Side-chain swaps in a minibinder for a Chloroflexota diphosphokinase

The target was 2-amino-4-hydroxy-6-hydroxymethyldihydropteridine diphosphokinase from Chloroflexota, possibly a single domain of it.

Target sequence: MATIYISLGSNQGDLLYNLQRAKEVLQHRQWVVLDVCSPIYVSEPWGKINQPWFLNQVCRAQTELSPRALIRFFRAIEYDMGRRHDEEERWGPRIIDIDLLDYDGRVEKDHIVEVPHPRLHERRFVLVPLNDIAPDWRHPVLGKTAAELLAACPDTSKVHPL

Starting binder: GDELWEELVKFFQKELKKAHEEITKKYPGVLKGVYDEVEADIDVEELYEKEKELLEKYKDDPELVYMLKYFFNLAVVYLDVKRKRRERQAARRQ

Backbone model:
């Protein structure tokens, strides 16, 4: 059983439904058990000003899946949700982003896995909700807490509770 | 414990079979032999190379690329849960 942190994001379609549905699928048969989730936040698009705003959320969870299996499971959910919306385009843009932020404090990088997430410390839309549920979570490479990372984050994007 | 892993194996096998059948029905011959290799516990790095080869070969068919990505994602999860089941079974025999 590993403790993990997951980032959820959506900016297309029914955003609240997409977040709720992803959490339901993640928890199917208890392969990932969400124990606490942050409030849902509205966040300014990173990098481009003319994109729709996101809904973002961070959850802490428990899992028996390996990091590699877990990431592939997230990608399967993302692809399945894009397919199951009653549209003829089965390969359209993803409507949900599911990212692994931390896997039991491990530091791993290969062609599939990278934990901790390489950009979490640069993203207010991750750090704000992460700080809400785990201000004392310590980045295993940078040695800083979520609260310290947020205070030092160069990203000035607006992130507000929904 | 052990019942959790049996449930995981059965679920991912079922989902993988469904994905395989959808591809085979619409695109006969594309996955020739790959499903059987996954059932035979193909090495995950070898499976990754097969995924890369097929995605490159069929890159101009977005629907097939999507279906292949979904299939290969399920295949990796299925291999992992099968491996963990074997490890738990081996631990009980010790």
């Amino acid at each position: 059983m590993a403790t993990i942190y997951i980032s959820l994001g959506s900016n297309q379609g029914d955003l609240l439904y997409n977040l709720q549905r992803a959490k339901e699928v993640l928890q199917h048969r208890q392969w990932v058990v969400l124990d606490v989730c942050s409030p849902i936040y509205v966040s300014e698009p990173w990098g481009k000003i003319n994109q729709p705003w996101f809904l973002n959320q961070v959850c802490r969870a428990q899992t028996e899946l390996s990091p590699r299996a877990l990431i592939r499971f997230f990608r399967a959910i993302e692809y399945d949700m894009g397919r199951r919306h009653d549209e003829e385009e089965r390969w359209g843009p993803r409507i949900i982003d599911i990212d692994l932020l931390d896997y039991d404090g491990r530091v791993e990088k290969d062609h599939i896995v990278e934990v901790p997430h390489p950009r979490l410390h640069e993203r207010r839309f991750v750090l704000v909700p992460l700080n809400d549920i785990a201000p004392d979570w310590r980045h295993p490479v940078l040695g800083k807490t979520a609260a310290e990372l947020l205070a030092a984050c160069p990203d000035t994007s607006k992130v507000h509770p929904l | 414990g052990d019942e959790l892993w049996e449930e995981l194996v059965k679920f991912f096998q079922k989902e993988l079979k469904k994905a395989h059948e959808e591809i085979t029905k619409k695109y006969p011959g594309v996955l020739k032999g790959v499903y059987d290799e996954v059932e035979a516990d193909i090495d995950v790095e070898e499976l990754y190379e097969k995924e890369k080869e097929l995605l490159e070969k069929y890159k101009d068919d977005p629907e097939l690329v999507y279906m292949l990505k979904y299939f290969f994602n399920l295949a990796v999860v299925y291999l992992d849960v099968k491996r963990k089941r074997r490890e738990r079974q081996a631990a009980r025999r010790q």

Every structure and every effect on binding described here was predicted by a computer model, and none was measured.

Relative to the starting binder, a mutant with tyrosine in place of Leu4 probably bound better. The leucine, in the binder's first helix, had only grazed the target's Arg29, Trp31 and Glu64. Tyrosine settled against Trp31 and Glu64, perhaps because its broad ring could span a gap that leucine could not. Elsewhere, the binder's Leu74 picked up a contact with the target's Ala76. This mutant became the reference, the design on which further swaps were made.

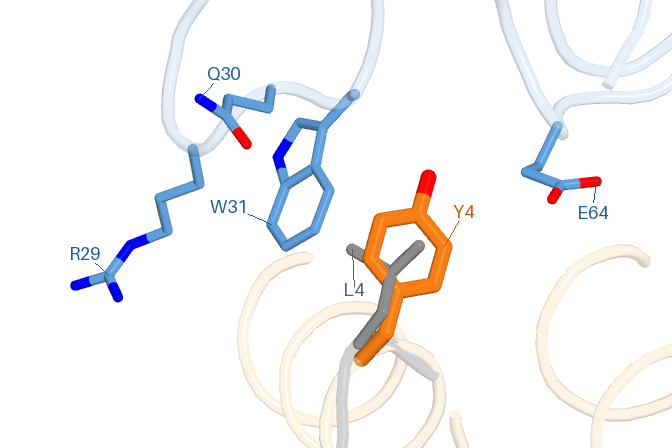
Tyrosine (orange) in place of Leu4 (gray), with the target's Arg29, Gln30, Trp31 and Glu64 in blue. Each close-up shows one of several predicted models, with close polar atoms joined by dashes; only those that persist from model to model count as bonds in the text.

Our model estimated that methionine in place of Glu45, in the binder's third helix, sharply diminished binding. The glutamate had hydrogen-bonded to the target's His111, and without it the model could not place the binder with confidence. Methionine has a similar reach but no carboxylate, which suggests that the polar tip was what counted. Glu45 stayed.

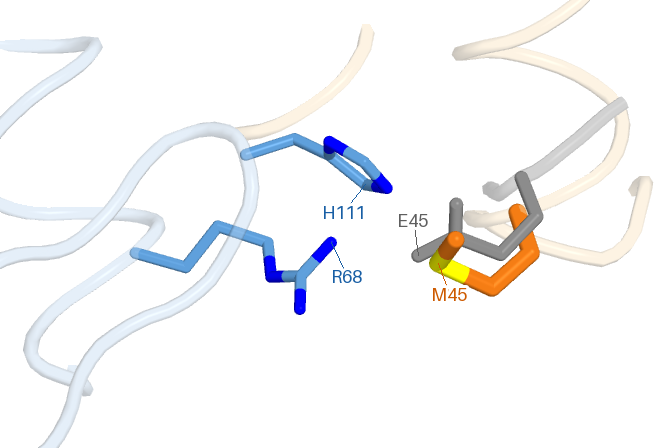
Methionine in place of Glu45, near the target's Arg68 and His111.

The mutant with tyrosine in place of Phe12 bound the target worse, probably. The phenylalanine, in the first helix, had rested against the target's Trp31 and Phe73, whereas the mutant had no reliable binding pose. Tyrosine adds only a hydroxyl, but this aromatic patch may have offered it neither room nor a hydrogen-bond partner. The swap was dropped.

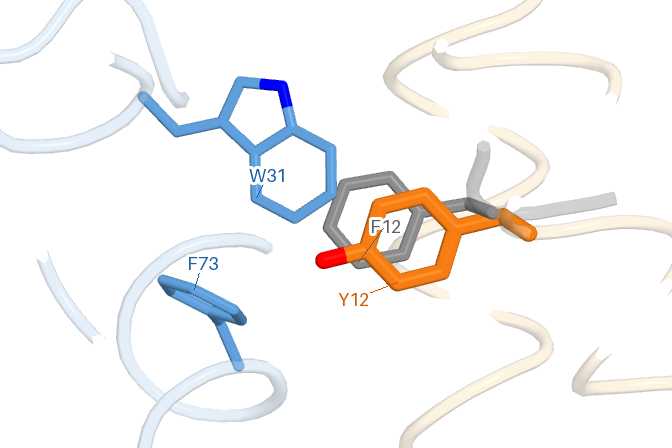
Tyrosine in place of Phe12, beside the target's Trp31 and Phe73.

With tyrosine introduced in place of Leu74, in the fourth helix, the binder's predicted affinity fell. Both side chains touched the target's Ala76, but in the mutant the binder's Tyr70 lost its own contact with that alanine. The larger ring may have crowded its neighbor one helical turn away, so the reference kept its leucine.

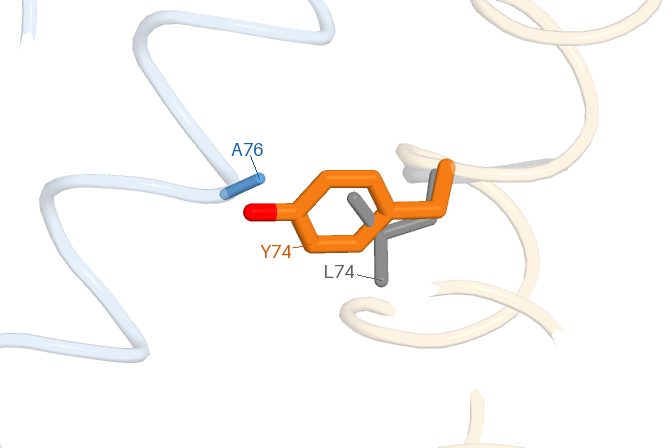
Tyrosine in place of Leu74, next to the target's Ala76.

With glycine in place of Lys69, also in the fourth helix, the binder was predicted to grip the target far better. The lysine had leaned on the target's Tyr79, which glycine hardly reached. However, the binder's Glu22 now packed against and hydrogen-bonded to the target's Trp91, and the binder's Tyr66 met the target's Pro93. A hydrogen bond from the binder's Lys84 to the backbone of the target's Glu64 was lost. Glycine usually destabilizes a helix, but removing the side chain may have let the binder sit more snugly against the Trp91 loop. This mutant became the reference.

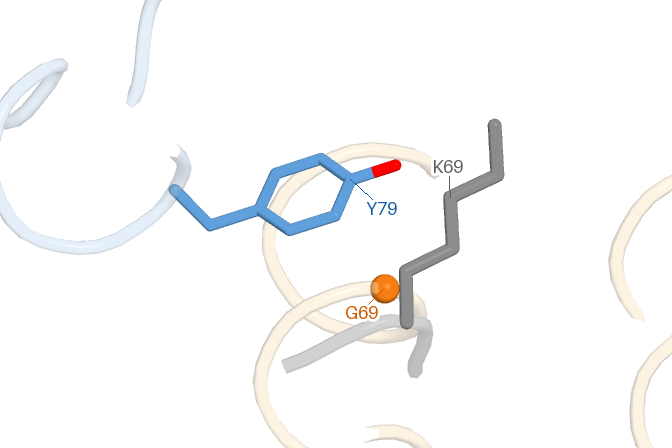
Glycine in place of Lys69, opposite the target's Tyr79.

Relative to that reference, isoleucine in place of Gly69 probably made binding far worse. Where glycine had just brushed the target's Tyr79, isoleucine left the model unsure how the proteins fit together. All three residues tried here are consistent with a shortage of space: a flexible lysine could bend aside, a stiff, branched isoleucine could not, and glycine had no need to. Gly69 was retained.

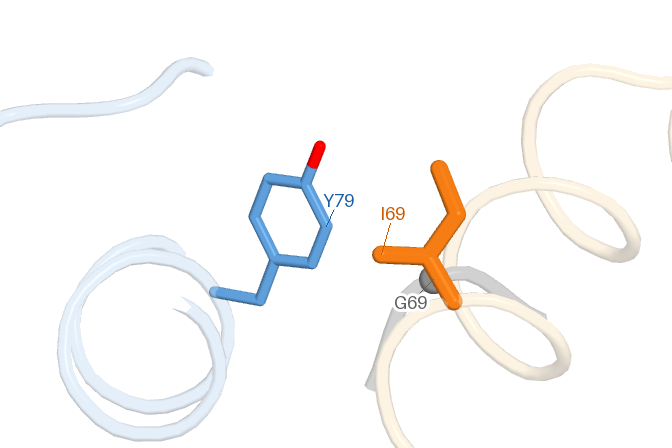
Isoleucine in place of Gly69, opposite the target's Tyr79.

Our model estimated that phenylalanine in place of Glu63 greatly weakened binding. This fourth-helix glutamate had lain against the target's Trp91 and hydrogen-bonded to its backbone. No convincing complex emerged for the mutant, and it was discarded. An aromatic ring might seem a natural partner for tryptophan, but it cannot replace that backbone bond, which may have held the loop in position.

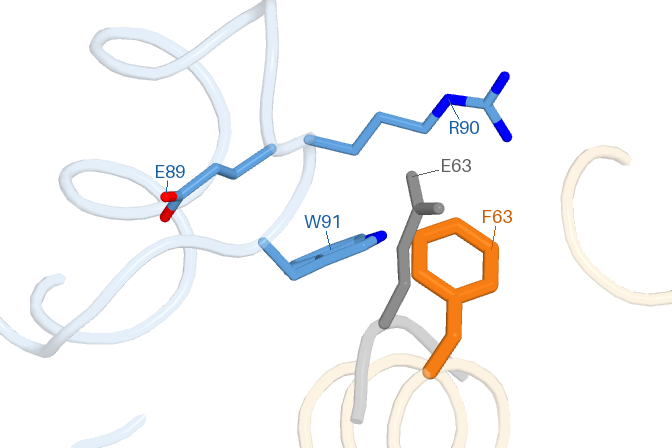
Phenylalanine in place of Glu63, by the target's Glu89, Arg90 and Trp91.

The mutant with leucine in place of Glu7 bound much worse, according to the prediction. The glutamate, in the first helix, had only skimmed the target's Arg29 and Trp31, and leucine made no lasting contact. The binder's Tyr4 also came away from the target's Trp31, and its Glu22 from the target's Trp91, although the Lys84 hydrogen bond returned. The local contacts hardly explain so large a drop, but a negative charge near Arg29 may have helped even at a distance. Glu7 remained.

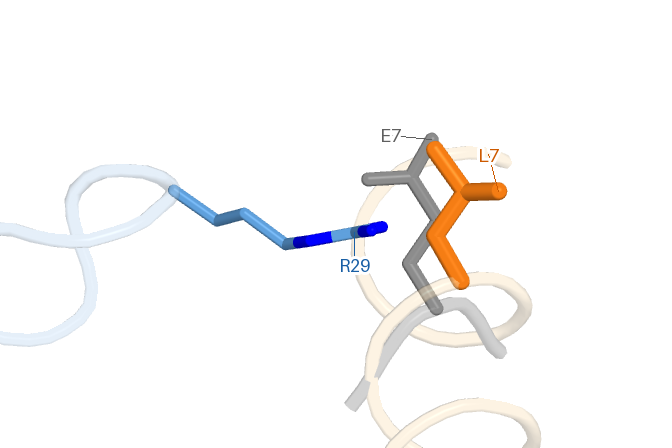
Leucine in place of Glu7, near the target's Arg29.

With alanine introduced in place of Tyr70, the computed affinity fell steeply. From the fourth helix, the tyrosine had spanned the target's Ala76, Tyr79, Asp80 and Trp91, bridging a helix and a loop. A methyl group could cover little of that surface, which likely explains why the mutant had no dependable pose. The reference was unchanged.

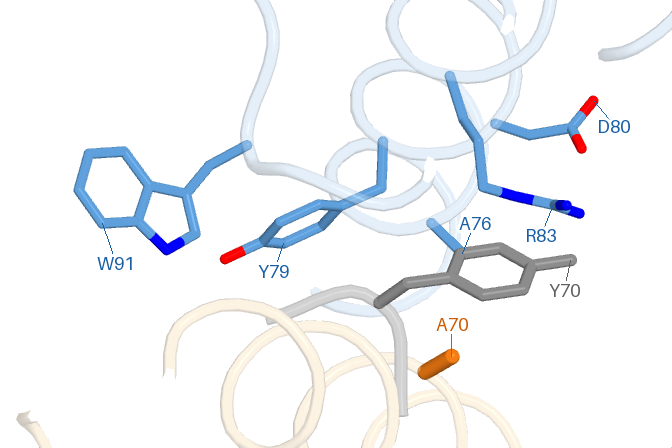
Alanine in place of Tyr70, facing the target's Ala76, Tyr79, Asp80, Arg83 and Trp91.

With serine in place of Asn73, the binder was expected to grip the target better. At this fourth-helix position, both residues hydrogen-bonded to the target's Arg72 and packed against its Arg72, Arg75 and Ala76, so the contacts alone do not account for the gain. Serine may simply have supplied the same bond with less bulk where the helices meet. This mutant became the reference.

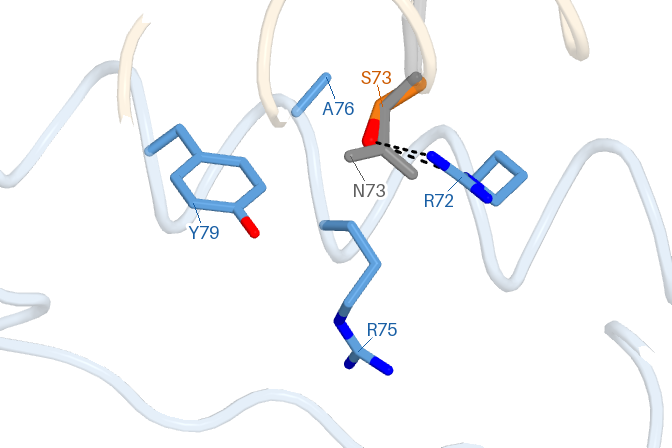
Serine in place of Asn73, with the target's Arg72, Arg75, Ala76 and Tyr79.

Relative to the new reference, a mutant with aspartate in place of Glu7 probably bound about the same. Glutamate had made only glancing contact with the target's Arg29, while aspartate formed a salt bridge with it and both touched and hydrogen-bonded to the target's Trp31. The binder's Tyr4 gained hydrogen bonds to the target backbone at Trp31 and Glu64, and its Phe11 reached Arg29, though its Leu74 left the target's Ala76. These extra contacts brought no predicted advantage, and the swap was not kept. Together with the leucine result, this suggests that charge mattered more than length here.

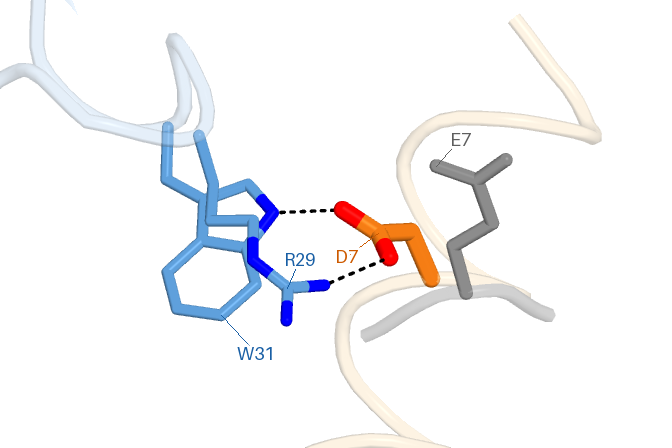
Aspartate in place of Glu7, beside the target's Arg29 and Trp31.

Our model estimated that lysine in place of Glu51, in the third helix, severely reduced binding. The glutamate had formed a salt bridge with the target's Arg72. The mutant adopted a different pose, with the lysine paired to the target's Asp14. Setting a positive charge opposite the arginine likely disfavored the original arrangement. Glu51 was kept.

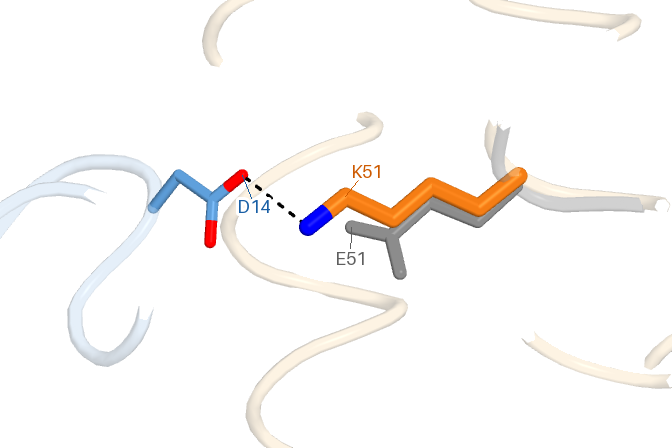
Lysine in place of Glu51, near the target's Asp14, with the old binder laid onto the new pose.

The mutant with arginine in place of Glu51 bound the target far worse, probably. Once again the salt bridge to the target's Arg72 gave way to one with its Asp14, in an altered pose. Two different basic side chains behaving alike pointed to charge reversal as the cause, and this swap was also set aside.

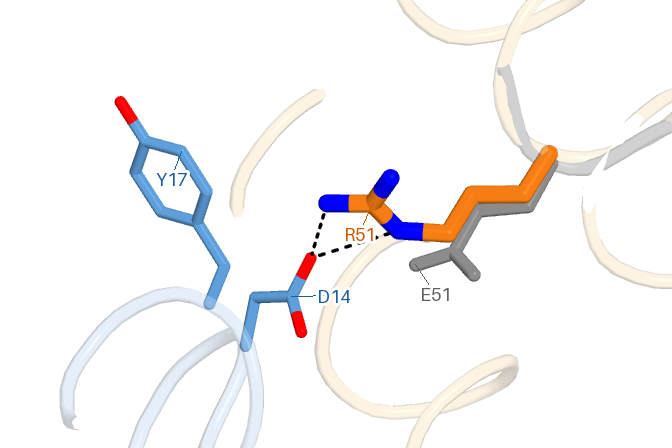
Arginine in place of Glu51, near the target's Asp14 and Tyr17, with the old binder laid onto the new pose.

With glutamine introduced in place of Val77, the modelled affinity dropped sharply. The valine, in the fourth helix, had nestled among the target's Ala69, Arg72 and Phe73, and the mutant could not be positioned with any certainty. A longer side chain ending in a polar amide was probably ill suited to this tight, largely nonpolar spot. Val77 stayed.

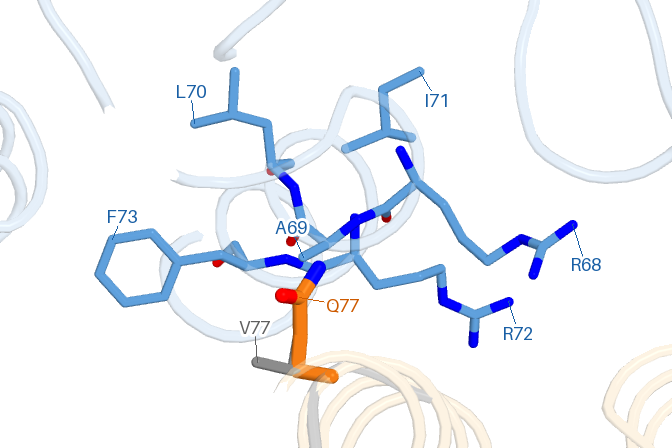
Glutamine in place of Val77, laid onto the earlier pose beside target residues Arg68 through Phe73.

With tyrosine in place of Val44, in the third helix, the binder was predicted to grip the target about as well as the reference did. Either side chain lay against the target's Arg68, and the mutant lost the contact between the binder's Leu74 and the target's Ala76. The position seemed to have room for a ring but little use for one, and the valine was retained.

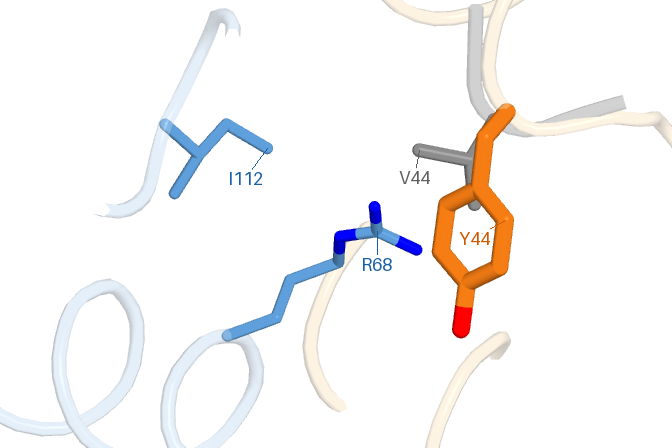
Tyrosine in place of Val44, with the target's Arg68 and Ile112.

The best design overall carried tyrosine in place of Leu4, glycine in place of Lys69 and serine in place of Asn73. It was predicted to bind far better than the starting binder, with a confidently modelled interface.

Final binder: GDEYWEELVKFFQKELKKAHEEITKKYPGVLKGVYDEVEADIDVEELYEKEKELLEKYKDDPELVYMLGYFFSLAVVYLDVKRKRRERQAARRQ

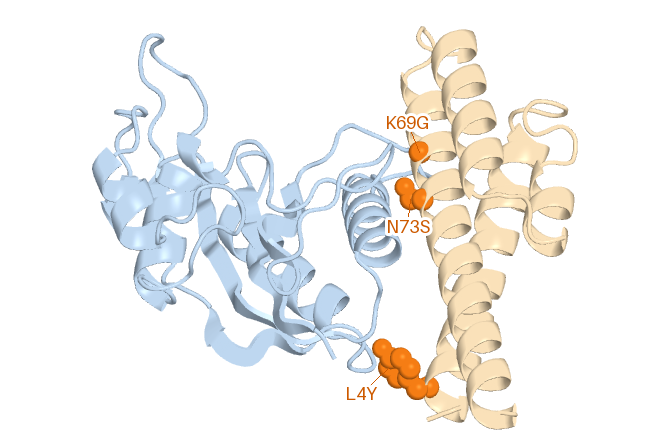
The whole final complex, with the target in pale blue, the binder in pale orange and the changed side chains as orange spheres.

Against this target, the predictions favored a binder whose fourth helix fit closely along the target helix running from Arg68 to Asp80. That meant glycine at binder position 69, a small polar serine at 73, a broad tyrosine at 70, and aliphatic side chains such as Leu74 and Val77. On the first helix, they favored aromatic rings against the target's Trp31, with tyrosine at 4 and phenylalanine at 12.

They also favored acidic binder residues around this core: Glu45 for the target's His111, Glu51 for its Arg72, Glu63 for the backbone of its Trp91, and either glutamate or aspartate at 7, near its Arg29. Binder position 44 accepted valine or tyrosine. The changes to avoid, by these predictions, were hydrophobic replacements for the acids at 7, 45 and 63, a positive charge at 51, extra bulk at 69 or 74, more polar side chains at 12 or 77, and removal of the ring at 70.